Engineer: Which surface of the target does the binder cover?

Analyst: The target is DarP, a dual-action ribosomal maturation protein from Xanthomonadales. The binder lays two helices across a patch of helix and loop, where hydrophobic side chains sit among charged ones. All structures and effects on binding here come from prediction, not from laboratory measurement.

Engineer: The target sequence, possibly one domain of the protein, is: MATTCRNPMSHDETDDVFDGPSRSQLRRDATAIFKLAETLAALTDAQLARIPLEADLLDEVRRTRAIHQPIARKRETQYLAKLLRRLESAEIDAVRTVLDISKQQSHRETAALHQLENLRDRLIAEGDSALDLVIAEHPSADRQHLRNLIRQANLEAKKQKPPRASRELFRILRQLHATPAVPE

The starting 66-residue minibinder is: QSRSEQKKLRFIKRYVKAQLKDLEKDIREAIRKSSGKSKAELRRQIEALIENYLRIIIEFIERMLQ

Predicted complex (target, then binder):
């Protein structure tokens, strides 16, 4: 056992990036921490509840969130960033990991909604052939109701009426695929 | 032993607790909205909820241990 080989290259050797911080790296690190403070201050209460910070830091995030005047908010965000710089890298990494996972989930949910919009549009355009696929995947779906909505949606589009049937079709598709995309 | 590993375990514990709390809330909501749905539909919804939360939890743990 080498006495100094406690370093990061013992097993997963791709962690080692550089010998020490350059001037450019120190500036990038400070900017990254300020951006982290801005991100935390923009979170909803539900999002903030998942952030693994100590209570006093969470309270400072909430104070920063409550400031709406831009100059005062920027000043408080700078103070929050100063406090964040005191944290160990493991704490910062945990916070960033939570934020990354939340962002990925939001992107997945947005993509899933777009896929449902595309399916709705296919149902309206193709009718029974697309409907048969939906029913095959979701046998409990009300075929006659969906067919009526498809017909109504085509009439609304043709007459340039508000797309009530199209919206209801989307709501039903979302309910049928209510495999919850991870909450945004 | 390793203080860094102990801190990571505390972060993992906190994150898992938060996710399970949200899962419990979502399961309760799914049950509340299930009036008129078959048992098979409700089961499928609950299974999907659990799978999503487990995926998120596992991804967090994997990233923290790297």
């Amino acid at each position: 056992m080498a006495t100094t080989c406690r370093n990061p290259m013992s097993h997963d050797e791709t962690d080692d990036v550089f010998d020490g911080p350059s001037r450019s790296q120190l500036r990038r690190d400070a900017t990254a921490i300020f951006k982290l403070a801005e991100t935390l201050a923009a979170l909803t209460d539900a999002q903030l509840a998942r952030i693994p910070l100590e209570a006093d830091l969470l309270d400072e995030v909430r104070r920063t969130r409550a400031i709406h005047q831009p100059i005062a908010r920027k000043r408080e965000t700078q103070y929050l960033a100063k406090l964040l710089r005191r944290l160990e890298s493991a704490e910062i990494d945990a916070v960033r990991t939570v934020l990354d996972i939340s962002k990925q989930q939001s992107h997945r949910e947005t993509a899933a909604l777009h896929q449902l919009e595309n399916l709705r549009d296919r149902l309206i355009a193709e009718g029974d052939s697309a409907l048969d696929l939906v029913i095959a995947e979701h046998p409990s779906a009300d075929r006659q109701h969906l067919r009526n909505l498809i017909r109504q949606a085509n009439l609304e589009a043709k007459k340039q009426k508000p797309p009530r049937a199209s919206r209801e079709l989307f709501r039903i598709l979302r309910q049928l695929h209510a495999t919850p995309a991870v909450p945004e | 032993q390793s203080r860094s590993e102990q801190k990571k375990l505390r972060f993992i514990k906190r994150y898992v607790k938060a996710q399970l709390k949200d899962l419990e809330k979502d399961i309760r909501e799914a049950i509340r909205k299930s009036s008129g749905k078959s048992k098979a539909e409700l089961r499928r919804q609950i299974e999907a909820l659990i799978e999503n939360y487990l995926r998120i939890i596992i991804e967090f743990i994997e990233r923290m241990l790297q």

What happens with Lys7His in the binder's first helix, plus Ala48Ser and Met64Ala in its second?

Analyst: That variant scores far below the starting design, which remains the baseline. Lys7 originally forms a salt bridge with target Glu88, Met64 rests against target Ala94, and Ala48 has no steady partner. The variant cannot be placed reliably, so its contacts are unknown. Losing both a charge pair and a hydrophobic contact could explain this, but no single change can be blamed.

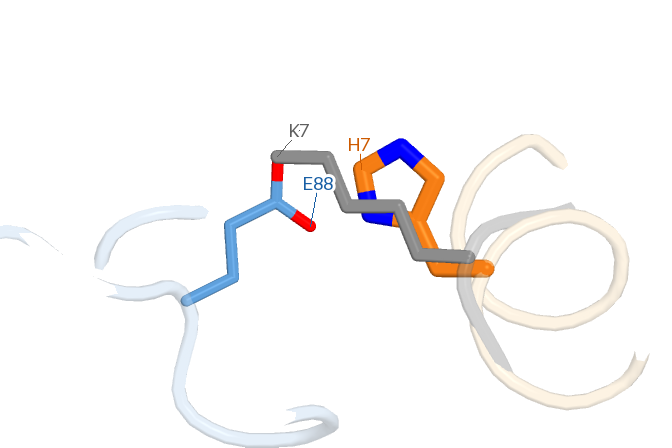
Lys7His beside target Glu88, with the old side chain gray, the new one orange and target residues blue. Only one of the repeated predictions is pictured each time, with dashes for its possible hydrogen bonds; some don't hold up in repeat predictions, and the text doesn't count them.

Engineer: What about Glu41Asp, in the second helix?

Analyst: It scores level with the baseline and is not kept. Binder Glu41 hydrogen-bonds to target Ser140, away from the main patch. Aspartate offers the same carboxylate on a shorter side chain and still makes the bond.

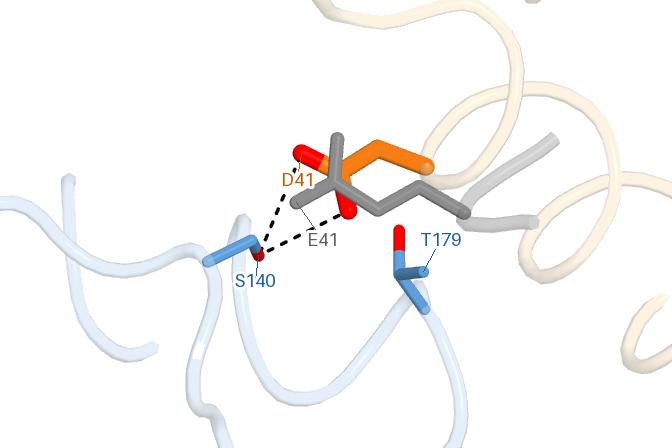
Glu41Asp with target Ser140 and Thr179.

Engineer: And Glu41Phe?

Analyst: The calculation disfavors it, so Glu41 stays. Phenylalanine cannot replace the hydrogen bond to target Ser140, and the binder's placement becomes uncertain. Together with the aspartate result, this suggests the position suits a polar group better than a bulky ring.

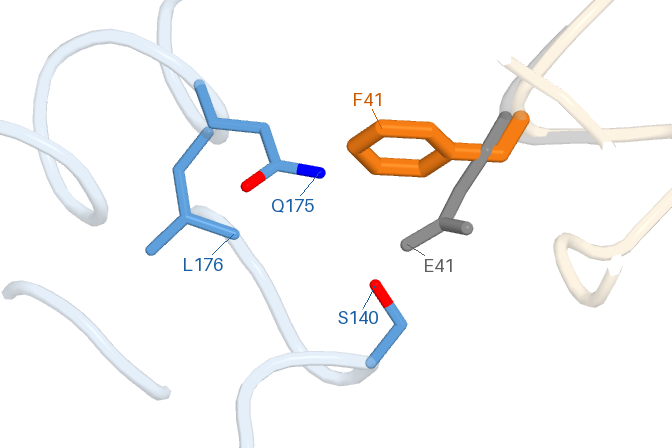
Glu41Phe laid onto the earlier pose, with target Ser140, Gln175 and Leu176.

Engineer: How do Lys7Leu, Phe11Val and Ile56Leu fare together?

Analyst: They are predicted to improve binding, and become the baseline. Leu7 trades the salt bridge for packing against target Glu88, Ala90 and Glu91. Val11 retains Glu91 and Ala94 from the ring's wider footprint, which includes Pro52 and Ala90. In the second helix, Leu56 only grazes target Ile101 and Gln105, where isoleucine sits snugly.

The binder also shifts. Its Arg14 moves a hydrogen bond from the backbone of target Leu53 to that of Pro52, and settles against Leu53 and Glu54. A smaller residue 11 may let the helix reseat, though the three changes cannot be separated.

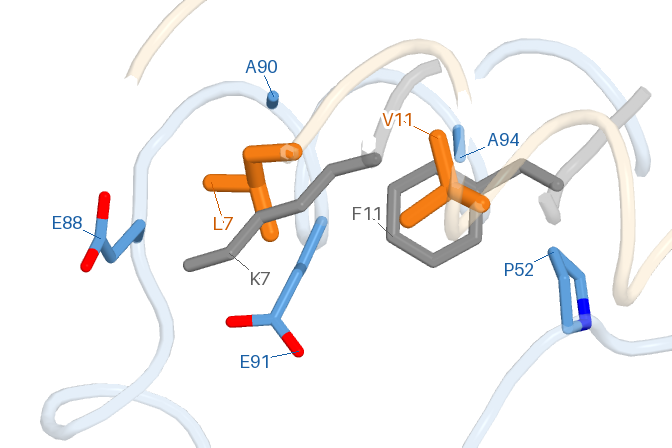
Phe11Val and Lys7Leu with target Pro52, Glu88, Ala90, Glu91 and Ala94.

Engineer: What does Asp22Glu do, further along the first helix?

Analyst: It scores above the baseline and is carried forward. Asp22 pairs with target Arg50, whereas the longer glutamate gives up that salt bridge and lies against Ala49. Elsewhere, binder Arg14 gains a salt bridge with target Glu91, Tyr15 reaches Pro52, and Gln19 hydrogen-bonds to the Arg50 backbone, while Leu7 loses touch with Glu91. The benefit probably comes from this wider adjustment along the helix.

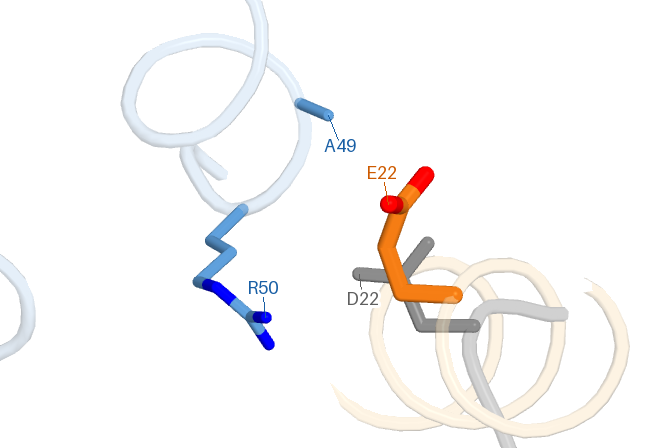
Asp22Glu with target Ala49 and Arg50.

Engineer: What if Tyr15Phe removes a hydroxyl from that helix?

Analyst: Predicted binding is essentially unchanged, and the baseline stands. Either ring sits against target Pro52 and Val98, so the hydroxyl seems dispensable on this hydrophobic spot. Binder Leu56 gains contact with target Arg50, and Arg55 no longer lies near the like-charged target Arg108, but Gln19 loses its bond to the Arg50 backbone. These effects may cancel.

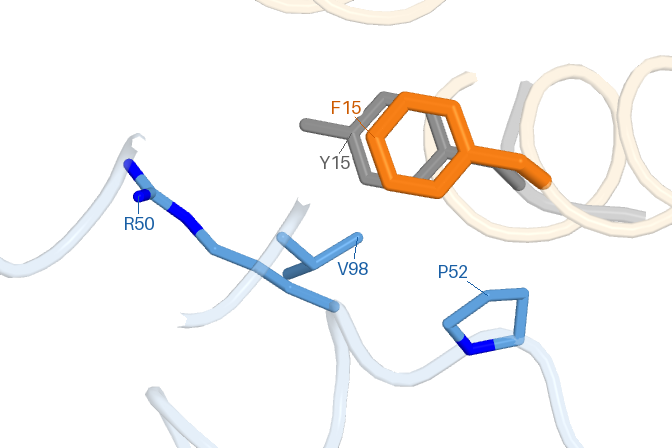
Tyr15Phe with target Arg50, Pro52 and Val98.

Engineer: How about Arg14Phe and Gln19Trp, with Phe60Glu in the second helix?

Analyst: They are predicted to impair binding severely, and none is kept. In the baseline, Arg14 lies along the target loop from Pro52 to Glu54, bonding to its backbone and forming salt bridges with Glu54 and Glu91. Gln19 hydrogen-bonds to target Arg50, and Phe60 covers Ala94, Thr97, Val98 and Ile101.

No dependable arrangement emerges for the variant. It puts rings where polar bonds are needed and a charge on a largely hydrophobic surface, and any of these could be responsible.

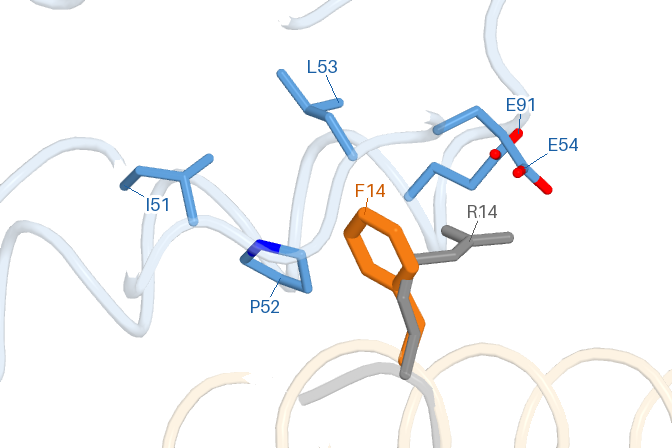
Arg14Phe laid onto the earlier pose, with target Ile51, Pro52, Leu53, Glu54 and Glu91.

Engineer: Does Gln45Ala, in the second helix, matter?

Analyst: The calculation is indifferent, so Gln45 stays. Neither side chain makes lasting contact with the target, which likely explains the result.

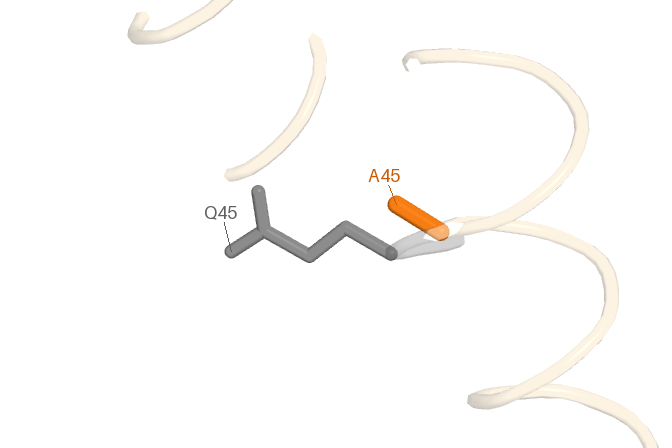
Gln45Ala, with no target residue close enough to be drawn.

Engineer: What about Arg14Ile, Tyr15Ile and, in the second helix, Tyr53Ala?

Analyst: This variant scores below the baseline and is dropped. The binder adopts a different pose. Ile14 meets target Arg50 and Val98 instead of the loop and the two glutamates, while Ile15 moves from Pro52 and Val98 to Thr97 and Ile101. Binder Tyr53 hydrogen-bonds to and leans on target Arg50, but alanine holds nothing. The lost polar contacts may be what fixes the helices in position, although their separate roles are unresolved.

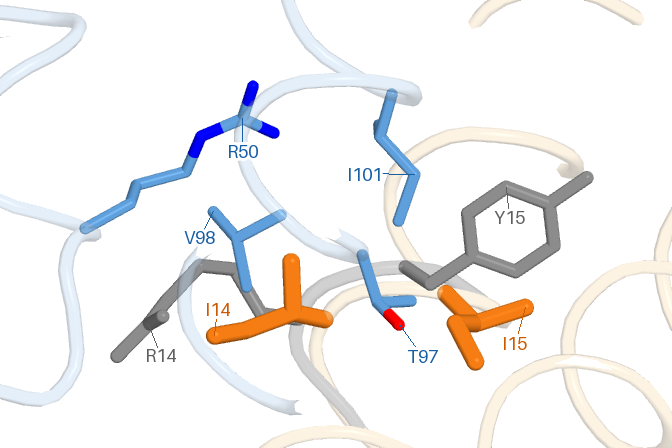
Arg14Ile and Tyr15Ile with target Arg50, Thr97, Val98 and Ile101, the old binder laid onto the new pose.

Engineer: And Leu7Val with Tyr15Phe and Glu51Asp?

Analyst: The calculation favors this set, making it the baseline. Val7 touches target Glu88 and Ala90, where leucine by this stage reaches only Glu88. Phe15 adds Arg50 to its contacts with Pro52 and Val98. Binder residue 51, in the second helix, has no steady partner in either form.

Gln19 switches its backbone bond from target Arg50 to Ala49, Leu56 meets Arg50, and binder Arg55 again clears target Arg108. Since Tyr15Phe alone is neutral, the gain seems to need at least one companion change. Val7 is a plausible contributor, but is not isolated.

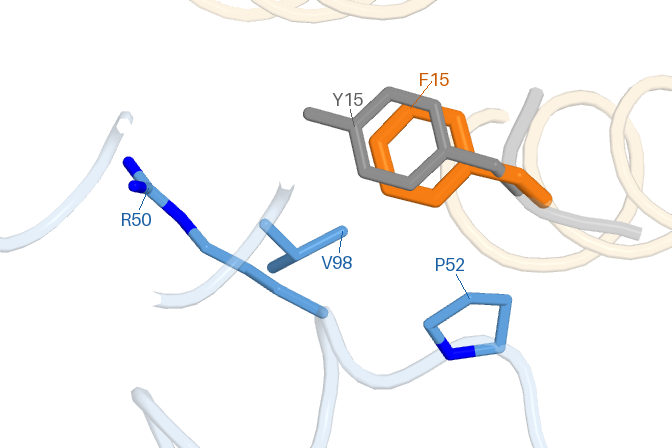
Tyr15Phe with target Arg50, Pro52 and Val98.

Engineer: What comes of Gln19Leu, Glu22Val and Phe60Val?

Analyst: They are predicted to impair binding, and the baseline holds. Leu19 touches target Arg50 but cannot make glutamine's hydrogen bond to the Ala49 backbone. Val22 still contacts Ala49. Val60 keeps Val98 and adds Ile101, but leaves Ala94 and Thr97, which the ring covers. The missing bond and the smaller hydrophobic side chain are both reasonable suspects.

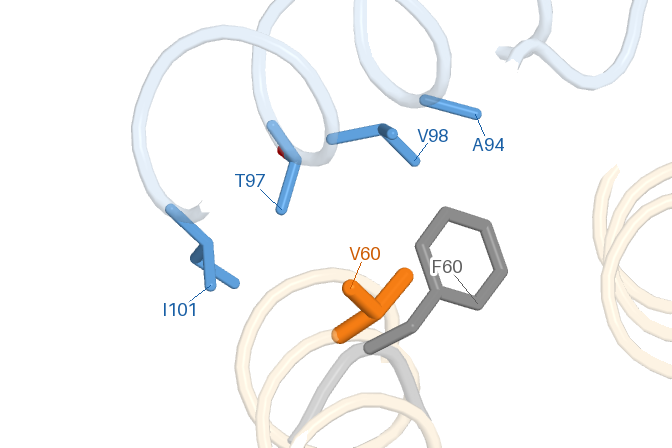
Phe60Val with target Ala94, Thr97, Val98 and Ile101.

Engineer: How does the binder take Lys33Asn, Ala40Glu and Ala48Arg?

Analyst: The variant scores about even with the baseline and is not adopted. None of the original residues holds the target steadily, nor do Asn33 and Glu40. The long Arg48 merely brushes target Thr179, apparently too lightly to matter.

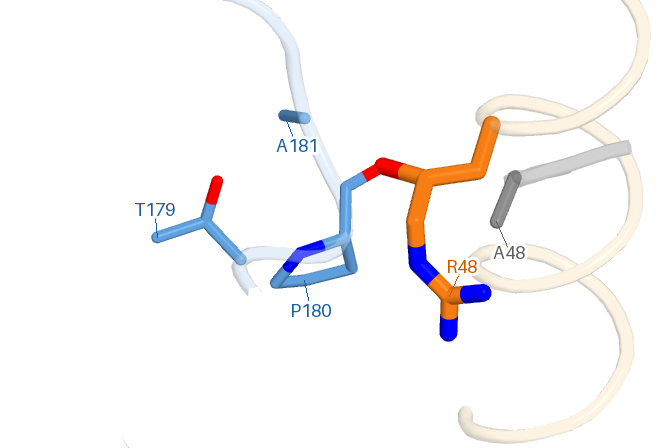
Ala48Arg with target Thr179, Pro180 and Ala181.

Engineer: Suppose Ala40Glu and Ala48Arg come with Ser35Gly, in the connecting loop?

Analyst: Predicted binding again holds steady, leaving the baseline in place. Binder positions 35 and 40 stay free of lasting target contacts. Arg48 now rests on target Pro180, near the chain's end, suggesting that an added contact at this periphery offers little.

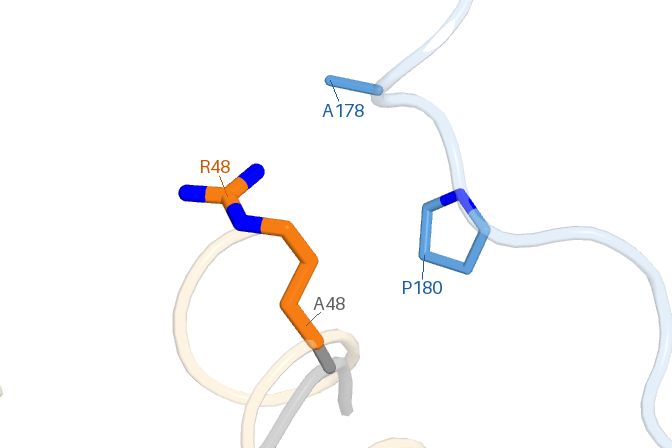
Ala48Arg with target Ala178 and Pro180.

Engineer: What does Arg14Lys do on its own?

Analyst: It is disfavored by the calculation, so arginine stays. Lysine keeps the salt bridge with target Glu54 but loses the one with Glu91, the Pro52 backbone bond and the packing along the loop. Binder Val11 also loses Pro52 and Ala94, and Phe15 loses Arg50, while Leu56 and Met64 pick up Ile101 and Asp93. Positive charge alone thus seems insufficient. Arginine's flat guanidinium group can bond to several partners at once, which lysine's amine does less readily.

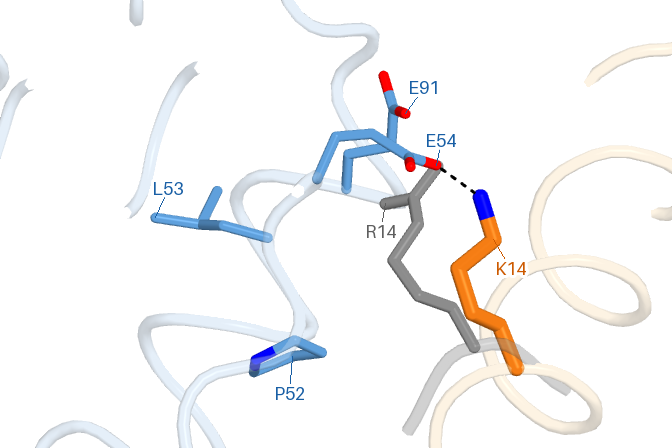
Arg14Lys with target Pro52, Leu53, Glu54 and Glu91.

Engineer: And Val7Lys with Leu56Asp and Glu59Thr?

Analyst: That combination scores below the baseline and is set aside. Lys7 touches target Glu88 without recovering the original salt bridge, and loses Ala90. Asp56 forms a salt bridge with target Arg50 and touches Ile101, which residue 59 contacts in either form.

Binder Gln19 returns to Arg50, but Arg3 loses its salt bridge with target Glu88, Val11 loses Pro52, and Phe15 loses Arg50. The new polar contacts apparently fail to offset a looser fit along the first helix.

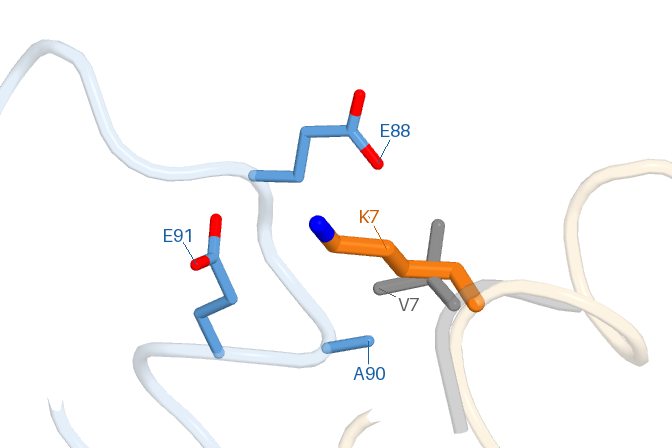
Val7Lys with target Glu88, Ala90 and Glu91.

Engineer: Which design comes out best overall?

Analyst: The one carrying Lys7Val, Phe11Val, Tyr15Phe, Asp22Glu, Glu51Asp and Ile56Leu relative to the start. It scores far above the starting design, and its interface is predicted with confidence.

Its sequence is: QSRSEQVKLRVIKRFVKAQLKELEKDIREAIRKSSGKSKAELRRQIEALIDNYLRLIIEFIERMLQ

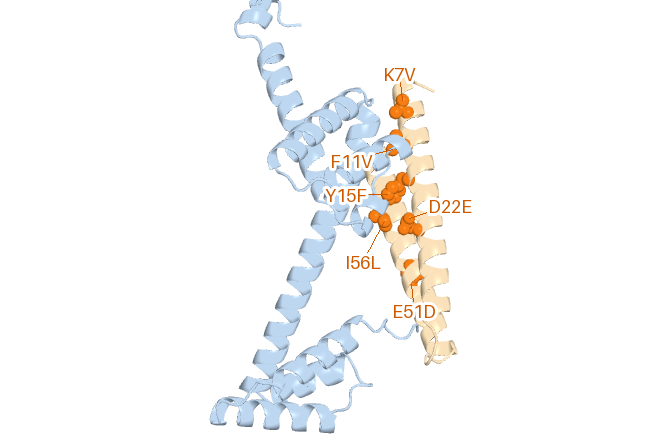
The final complex, with the target pale blue, the binder pale orange and side chains that differ from the start as orange spheres.

Engineer: So what does this target want from a binder?

Analyst: The predictions most clearly favor arginine at binder position 14, linking the target's Pro52 loop with Glu54 and Glu91. Around it, the best design has small hydrophobic residues at 7 and 11, facing target Ala90 and Ala94, and an aromatic ring at 15 over Pro52 and Val98. Gln19 and Glu22 meet target Ala49, with glutamate favored over aspartate at 22.

On the second helix, Leu56 lies against target Arg50, while Phe60 and Met64 cover the surface from Ala94 to Val98. Binder Arg3 and Arg63 pair with target Glu88 and Asp100 at the edges, though neither is varied.

The predictions argue against lysine at 14 and phenylalanine at 41. They also disfavor shrinking or charging Phe60 and making Gln19 hydrophobic, although that evidence comes only from combined changes. Peripheral changes mostly offer little, and a salt bridge appears worthwhile only when the surrounding fit supports it.